Student: The target is a bacterial HpcH/HpaI aldolase/citrate lyase domain-containing protein, with this sequence: MEIRIERSSLIMPVNVSRFVERAWTRGVEQITLVLEDSVAPNQKEDARKLVKEAIGIAARGGASISVRINKDNIEKVLKASIWPGLYGILMTKVESVEEVQLADKFIGDLERERGIGKGTIKIKPLIESAIGVWNAFSIATASERICQFGDVAAGHNSRFRN

The starting minibinder, our first template, is: MKVHYKSIEFEEAEGNPMAEVFLSDDPEKLKDPLNGPVKSVLFSSKEYKDAFIEILREIIKKQ

Predicted complex (target, then binder):
Amino acid sequence: MEIRIERSSLIMPVNVSRFVERAWTRGVEQITLVLEDSVAPNQKEDARKLVKEAIGIAARGGASISVRINKDNIEKVLKASIWPGLYGILMTKVESVEEVQLADKFIGDLERERGIGKGTIKIKPLIESAIGVWNAFSIATASERICQFGDVAAGHNSRFRN
Amino acid sequence: MKVHYKSIEFEEAEGNPMAEVFLSDDPEKLKDPLNGPVKSVLFSSKEYKDAFIEILREIIKKQ
Repeated sequence: MEIRIERSSLIMPVNVSRFVERAWTRGVEQITLVLEDSVAPNQKEDARKLVKEAIGIAARGGASISVRINKDNIEKVLKASIWPGLYGILMTKVESVEEVQLADKFIGDLERERGIGKGTIKIKPLIESAIGVWNAFSIATASERICQFGDVAAGHNSRFRN
Repeated sequence: MKVHYKSIEFEEAEGNPMAEVFLSDDPEKLKDPLNGPVKSVLFSSKEYKDAFIEILREIIKKQ
């Protein structure tokens, strides 16, 4: 009998330290830190200050670490989010190629500034609208950063459905 | 370009259903998309993913 390990993930607000401190002990393959959507408006600036440390803590168990962001204030949000050890950025409500290309440019600048290899940080666009669905093929091909690398540690496998 | 795809459905945040579509010009890379450089797009619902797959099938027919 072949046992297939299902894909496992956690998602949590970056500013809830008890969740971040425990996440790596759960043995999951992916951890997504939420910066904007689940963070109260008066806490967003402070939450941005926590991202670098949270990436380091969450990564202790070998999970791929992503930060989930809104596209509002994209430059400021990316400046807070792009650090060594990050796997990628989950961009919510993506509707256009241009949104991806702008993020791509800012990420490239930050990789250069922060000593991260060119193209290391990935983009995962999240499609949540009919306009996004209509453009999803163009969105998916808008950047070389839209690429699932399979060398994320031996972590492991989602069930696939076709 | 010849496009191949594979999709998965999964739950986020303790039961929030999501889906992902993987795209590649090389079907071998889709046998284990977590280990190959494939394009990937997330969808907030199965319904959005299914709608995209219908569009994708039309794109594939024109190749």

All structures and effects on binding here come from computation, not experiment.

Characterise the binding outcome of F43W.

Tutor: Predicted binding is severely impaired. The binder's Phe43, on its third strand, lies against the target's Ile127, Val133 and Ala136. Tryptophan reaches the same residues, while the binder's Tyr48 loses its hydrogen bond to the backbone of target Glu128. The larger ring may fit this hydrophobic patch poorly, though the contacts hardly explain so large a drop.

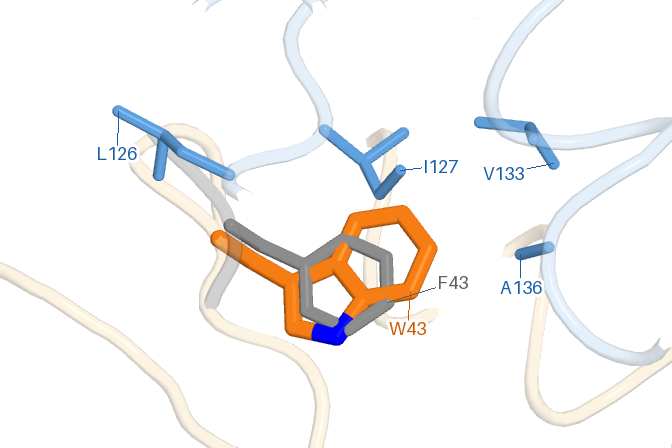
F43W beside target Ile127, Val133 and Ala136, with the old side chain gray, the new one orange and target residues blue. The close-ups each come from a single predicted structure, whose polar contacts are dashed; the description keeps to bonds found in a majority of the models.

Student: Does V38L hurt the binder's binding?

Tutor: No, predicted binding is essentially unchanged. This loop residue hydrogen-bonds to target Gln148 through its backbone, which leucine can do as well as valine. The mutant adds further hydrogen bonding to Gln148 and loses the salt bridge from binder Lys39 to target Glu144.

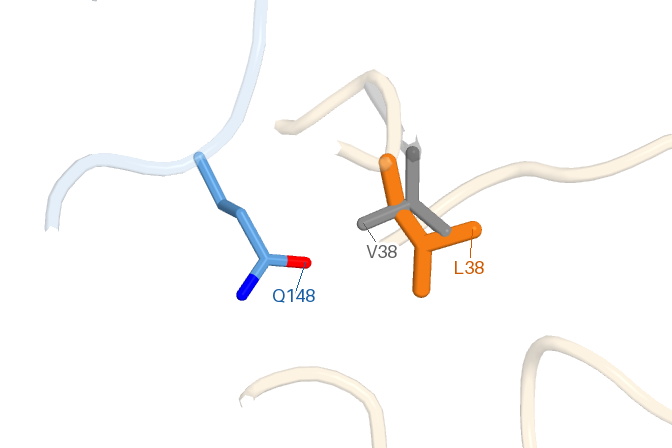
V38L beside target Gln148.

Student: Is the interaction with the target likely to be reinforced by A13G?

Tutor: No, it is predicted to stay as it is. Ala13, on the binder's first strand, only grazes target Ile11, and glycine makes no lasting contact. The binder's Lys39 salt bridge and Tyr48 hydrogen bond both disappear, suggesting that neither is essential.

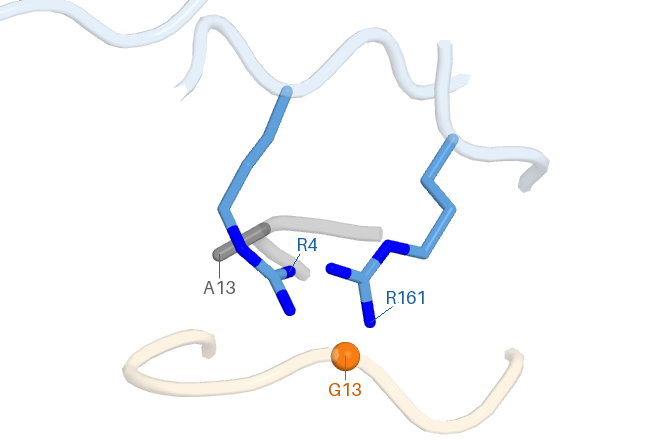
A13G with target Arg4 and Arg161, the old binder overlaid on the new pose.

Student: Say we engineered L34F into the binder. Gain, loss, or no real change in binding?

Tutor: No real change is predicted. The loop residue Leu34 rests on target Gln148, whereas phenylalanine rests on Asp151. One polar neighbour replaces another, which probably offers a hydrophobic ring little advantage.

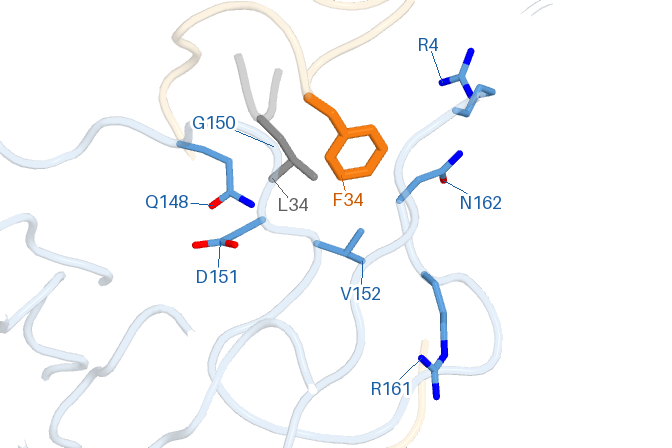
L34F among target residues including Gln148 and Asp151.

Student: How would you characterise the outcome of P37Q?

Tutor: Modelled binding is about the same. Pro37, in that binder loop, sits against target Phe149, and glutamine finds no steady partner. Proline often pairs well with aromatic rings, but this contact seems dispensable.

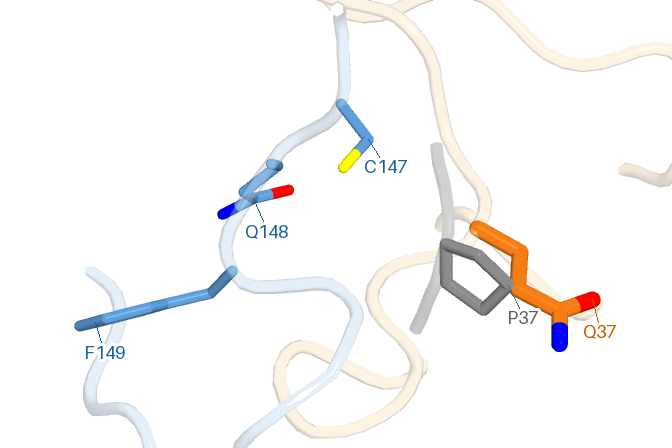
P37Q near target Cys147, Gln148 and Phe149.

Student: Does L34Y hurt binding?

Tutor: No, the prediction hardly moves. Tyrosine keeps leucine's contact with target Gln148 and also reaches Arg7 and Phe160, while the binder's Lys39 salt bridge and Tyr48 hydrogen bond drop out. Neither aromatic residue helps at position 34, so extra bulk there appears merely tolerated.

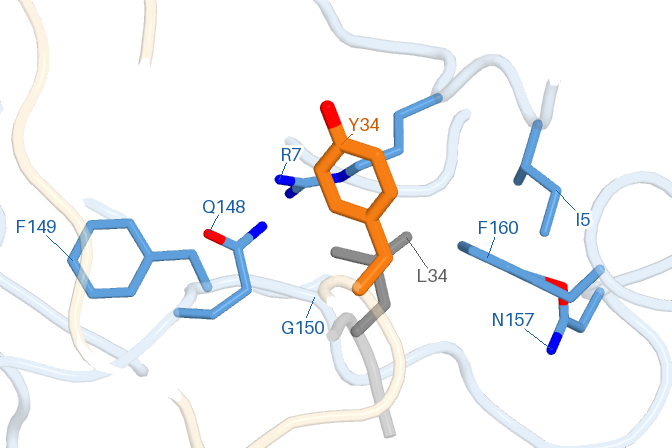
L34Y among target residues including Arg7, Gln148 and Phe160.

Student: Is E12L likely to reinforce the interaction?

Tutor: No, it is predicted to undermine it. Glu12, on the binder's first strand, touches target Ile11 and forms a salt bridge with Arg68. Leucine cannot pair with that charge and holds neither contact. The binder also shifts, and its Ile59 leaves target Phe137, so the cost may extend beyond the salt bridge.

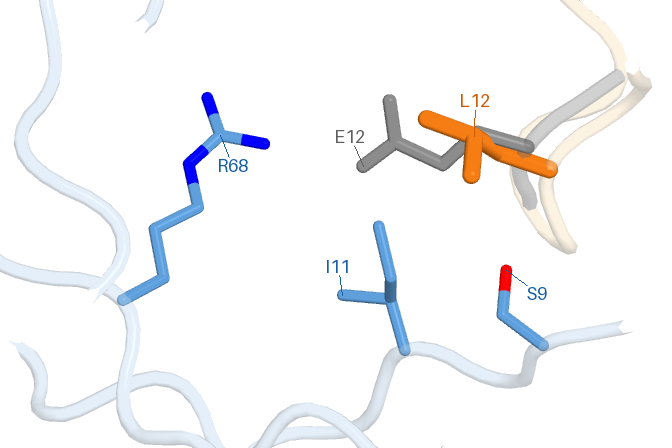
E12L near target Ser9, Ile11 and Arg68.

Student: Say we introduced K6T. Gain, loss, or no real change?

Tutor: No real change in computed binding. Lys6, also on the first strand, lies against target Phe160, while the shorter threonine only brushes Ile3. The binder repositions, its Leu34 meeting target Arg7 and its Ser40 meeting Gln148. Those additions may offset the loss of the Lys39 salt bridge and the approach of binder Glu9 to the like-charged target Glu2.

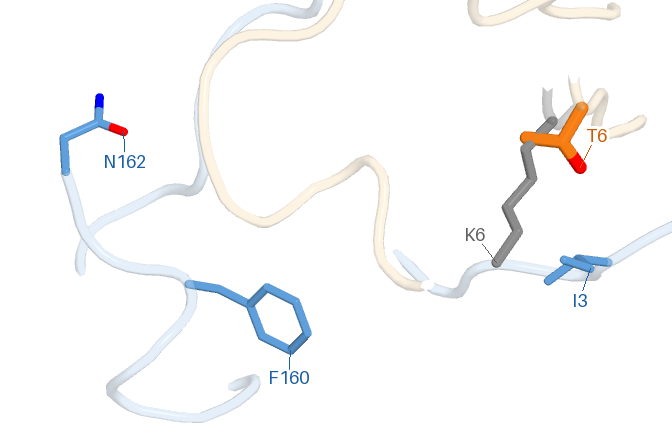
K6T near target Ile3, Phe160 and Asn162.

Student: Characterise the binding outcome of I59V.

Tutor: Binding is predicted to be impaired. Ile59, on the binder's second helix, packs against target Phe137, and valine, one carbon smaller, no longer holds that contact. Along the same helix, Leu56 loses Phe137 and Ile55 loses target Val133. The longer side chain probably helps seat this whole hydrophobic face.

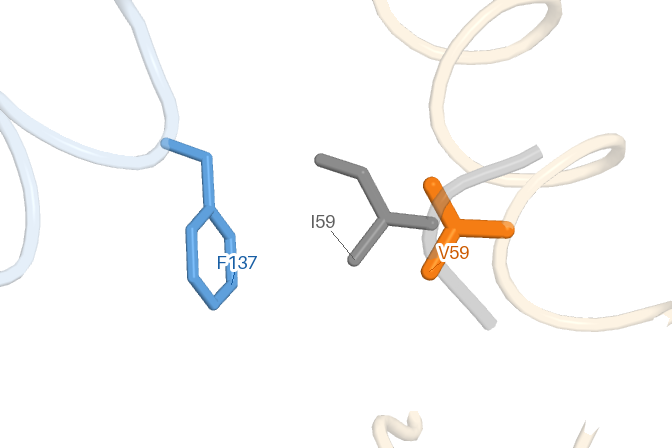
I59V beside target Phe137.

Student: Does V3Y hurt binding?

Tutor: No, predicted binding stays much the same. Val3, in a loop near the binder's N-terminus, touches target Phe137, and so does tyrosine. The Lys39 salt bridge goes again, and the aromatic ring brings no evident benefit.

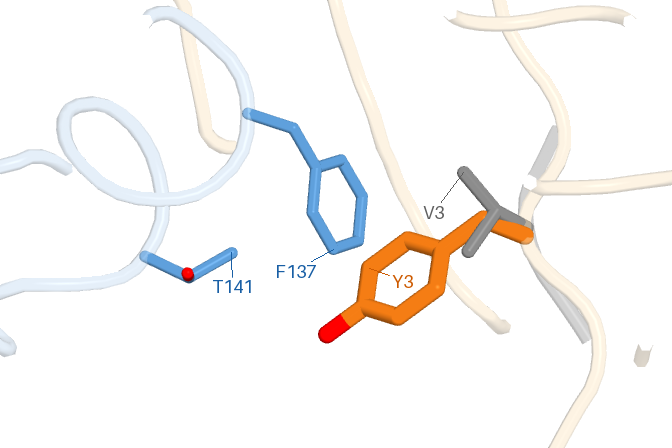
V3Y near target Phe137 and Thr141.

Student: Is the interaction likely to be reinforced by N35S?

Tutor: No, the prediction leaves it about level. The loop residue Asn35 has no stable target contact, and serine just grazes Gln148. The binder shifts so that its Leu34 and Gly36 backbones hydrogen-bond to target Gln148, which Ser40 also touches. Meanwhile its Lys39 loses target Glu144 and Ile146, and Tyr48 loses its hydrogen bond. These exchanges apparently cancel.

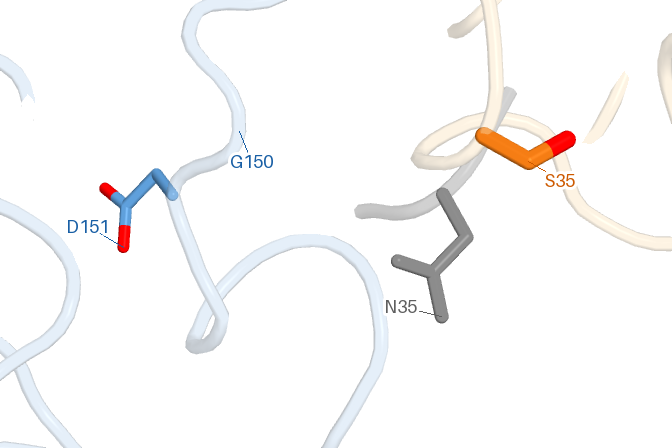
N35S near target Gly150 and Asp151.

Student: Say we engineered in V3T. Gain, loss, or no real change?

Tutor: A predicted gain, and this mutant becomes the template. Threonine resembles valine in shape, with a hydroxyl replacing a methyl, and keeps the contact with target Phe137. Elsewhere, the binder's Gly36 backbone hydrogen-bonds to target Gln148 and Ser40 packs against it, while Lys39 releases the Ile146 backbone. A small, more polar residue may suit this position, but the contacts give no clear cause: similar changes around Gln148 bring no gain in N35S.

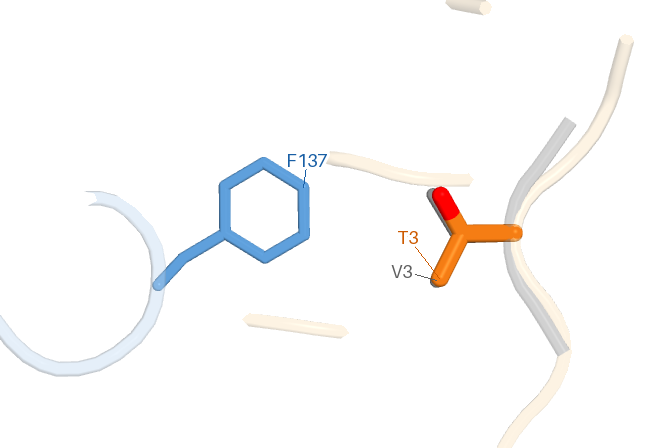
V3T beside target Phe137.

Student: Characterise the outcome of S40F on that template.

Tutor: Predicted binding improves, so the template now carries V3T+S40F. Ser40, on the binder's third strand, touches only target Gln148. Phenylalanine spreads across Lys124, Pro125, Ile146, Cys147 and Gln148, probably filling space that serine leaves empty.

The pose adjusts too. Binder Glu20 trades a salt bridge with target Lys124 for a hydrogen bond to Gln148, Pro37 meets target Cys147, and Lys39 regains the Ile146 backbone. The binder's Gly36 gives up Gln148, and its Leu42 gives up Lys124.

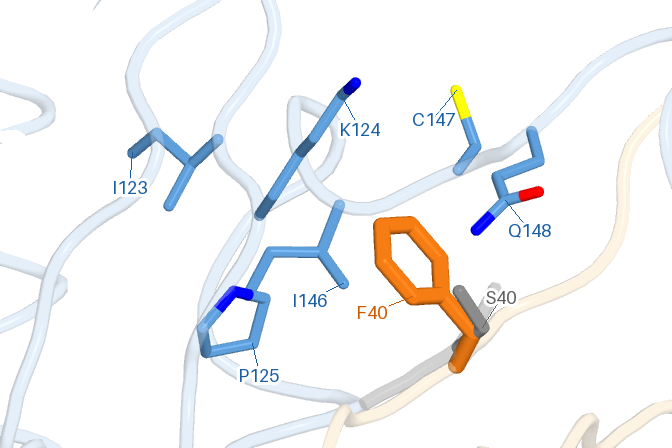
S40F among target Lys124, Pro125, Ile146, Cys147 and Gln148.

Student: Does L56K hurt binding?

Tutor: Yes, predicted binding suffers badly. Leu56, on the binder's second helix, lies against target Phe137. Lysine still touches the ring, but binder Ile55 loses target Val133 and Ile59 loses Phe137. Replacing a branched hydrophobic side chain with a charged one probably unsettles this nonpolar face.

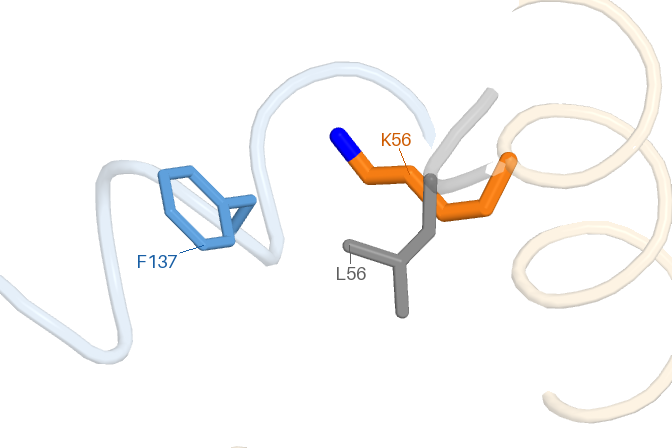
L56K beside target Phe137.

Student: Is E11R likely to reinforce the interaction?

Tutor: No, it is predicted to undermine it severely. Neither residue makes steady target contact from this first-strand position, yet the pose shifts. The binder loses the Glu12 salt bridge to target Arg68, along with the packing of Leu42 on target Leu90 and Phe43 on Val133. Its Lys6 and Val21 now meet target Phe137, and Met18 meets Gln148. The charge reversal seems to act indirectly, by a route the contacts don't reveal.

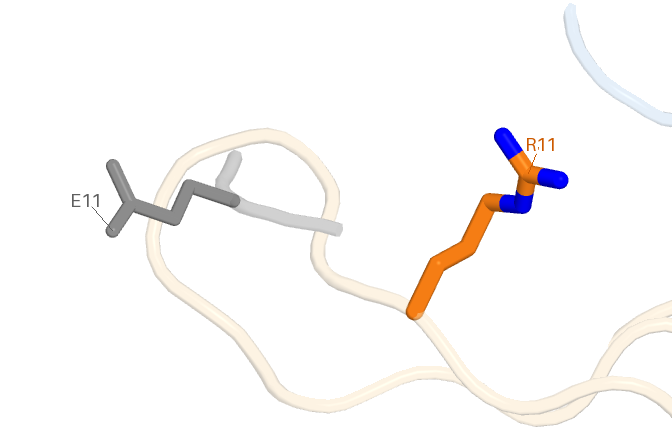
E11R with the old binder overlaid on the new pose and no target residue close enough to draw.

Student: Say we made F10T. Gain, loss, or no real change?

Tutor: No real change is expected. This first-strand position has no lasting target contact with either residue. The binder's Gly15 backbone gains a hydrogen bond to target Arg68, and Pro17 meets target Leu126. Binder Glu12 loses its salt bridge, and Phe43 loses target Val133 and Ala136, so other contacts can apparently compensate for these.

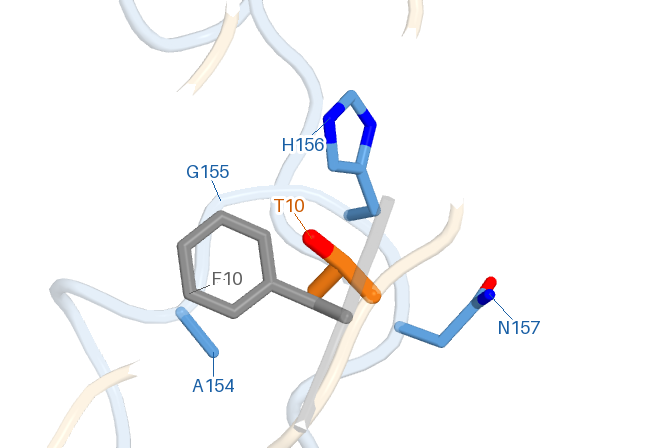
F10T with target Ala154, Gly155, His156 and Asn157.

Student: Characterise the binding outcome of L56P.

Tutor: Modelled binding is greatly impaired. Proline loses leucine's contact with target Phe137, and binder Pro37 leaves target Cys147. Lacking a backbone amide hydrogen, proline may also distort the helix. Together with L56K, this suggests that position 56 needs a hydrophobic residue that sits comfortably in a helix.

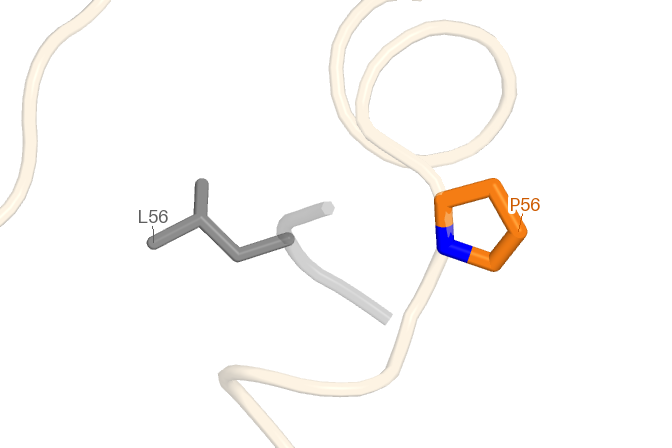
L56P with the old binder overlaid on the new pose and no target residue near enough to show.

Student: Does L42Y hurt binding?

Tutor: No, predicted binding is essentially unchanged. Leu42, on the binder's third strand, packs against target Leu90 and Leu126 and forms backbone hydrogen bonds with Pro125 and Ile127. Tyrosine preserves all this, touches target Lys124 and hydrogen-bonds to Arg7. The additions bring no advantage, perhaps because the shared packing and strand pairing already do the work.

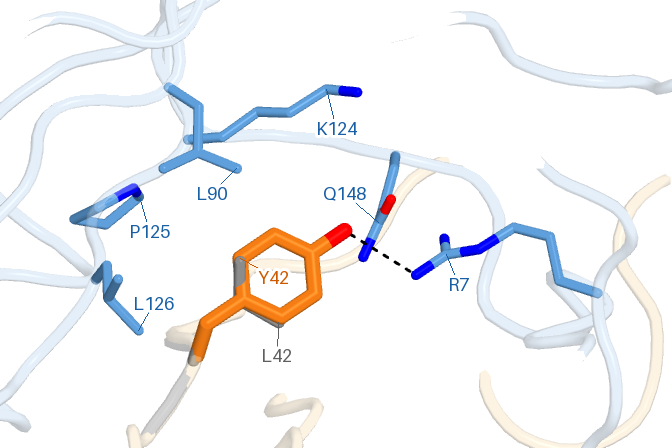
L42Y among target residues including Arg7, Leu90, Lys124 and Leu126.

Student: Which design is best overall?

Tutor: The V3T+S40F template, which is predicted to bind better than the starting design and has a confidently modelled interface. Its sequence is: MKTHYKSIEFEEAEGNPMAEVFLSDDPEKLKDPLNGPVKFVLFSSKEYKDAFIEILREIIKKQ

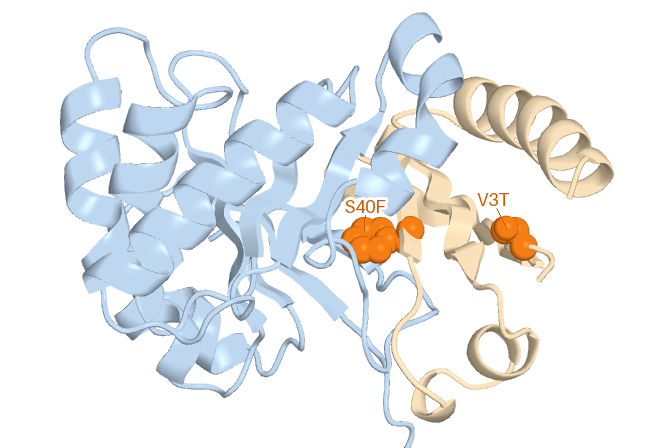
The final complex, with the target pale blue, the binder pale orange, and the substituted Thr3 and Phe40 side chains as orange spheres.

Student: What does this target want from a binder?

Tutor: The predictions favor a strand that pairs with the target's backbone, supported by hydrophobic packing. Binder Leu42 and Ser44 supply that pairing at target Pro125 and Ile127, while Val38 bonds to the Gln148 backbone. Position 40 does better with phenylalanine than serine, position 42 accepts leucine or tyrosine, and position 43 prefers phenylalanine to tryptophan.

They also favor a nonpolar helical face over target Val133, Trp134, Ala136 and Phe137, supplied by binder Phe52, Ile55, Leu56 and Ile59. Threonine is the best of the residues tried at position 3, also beside Phe137. Avoid lysine or proline at 56, and avoid shortening Ile59.

On the binder's first strand, the predictions favor keeping Glu11 and Glu12, the latter facing target Arg68. The loop from 34 to 38 tolerates substitution, but none of those tried there improves predicted binding.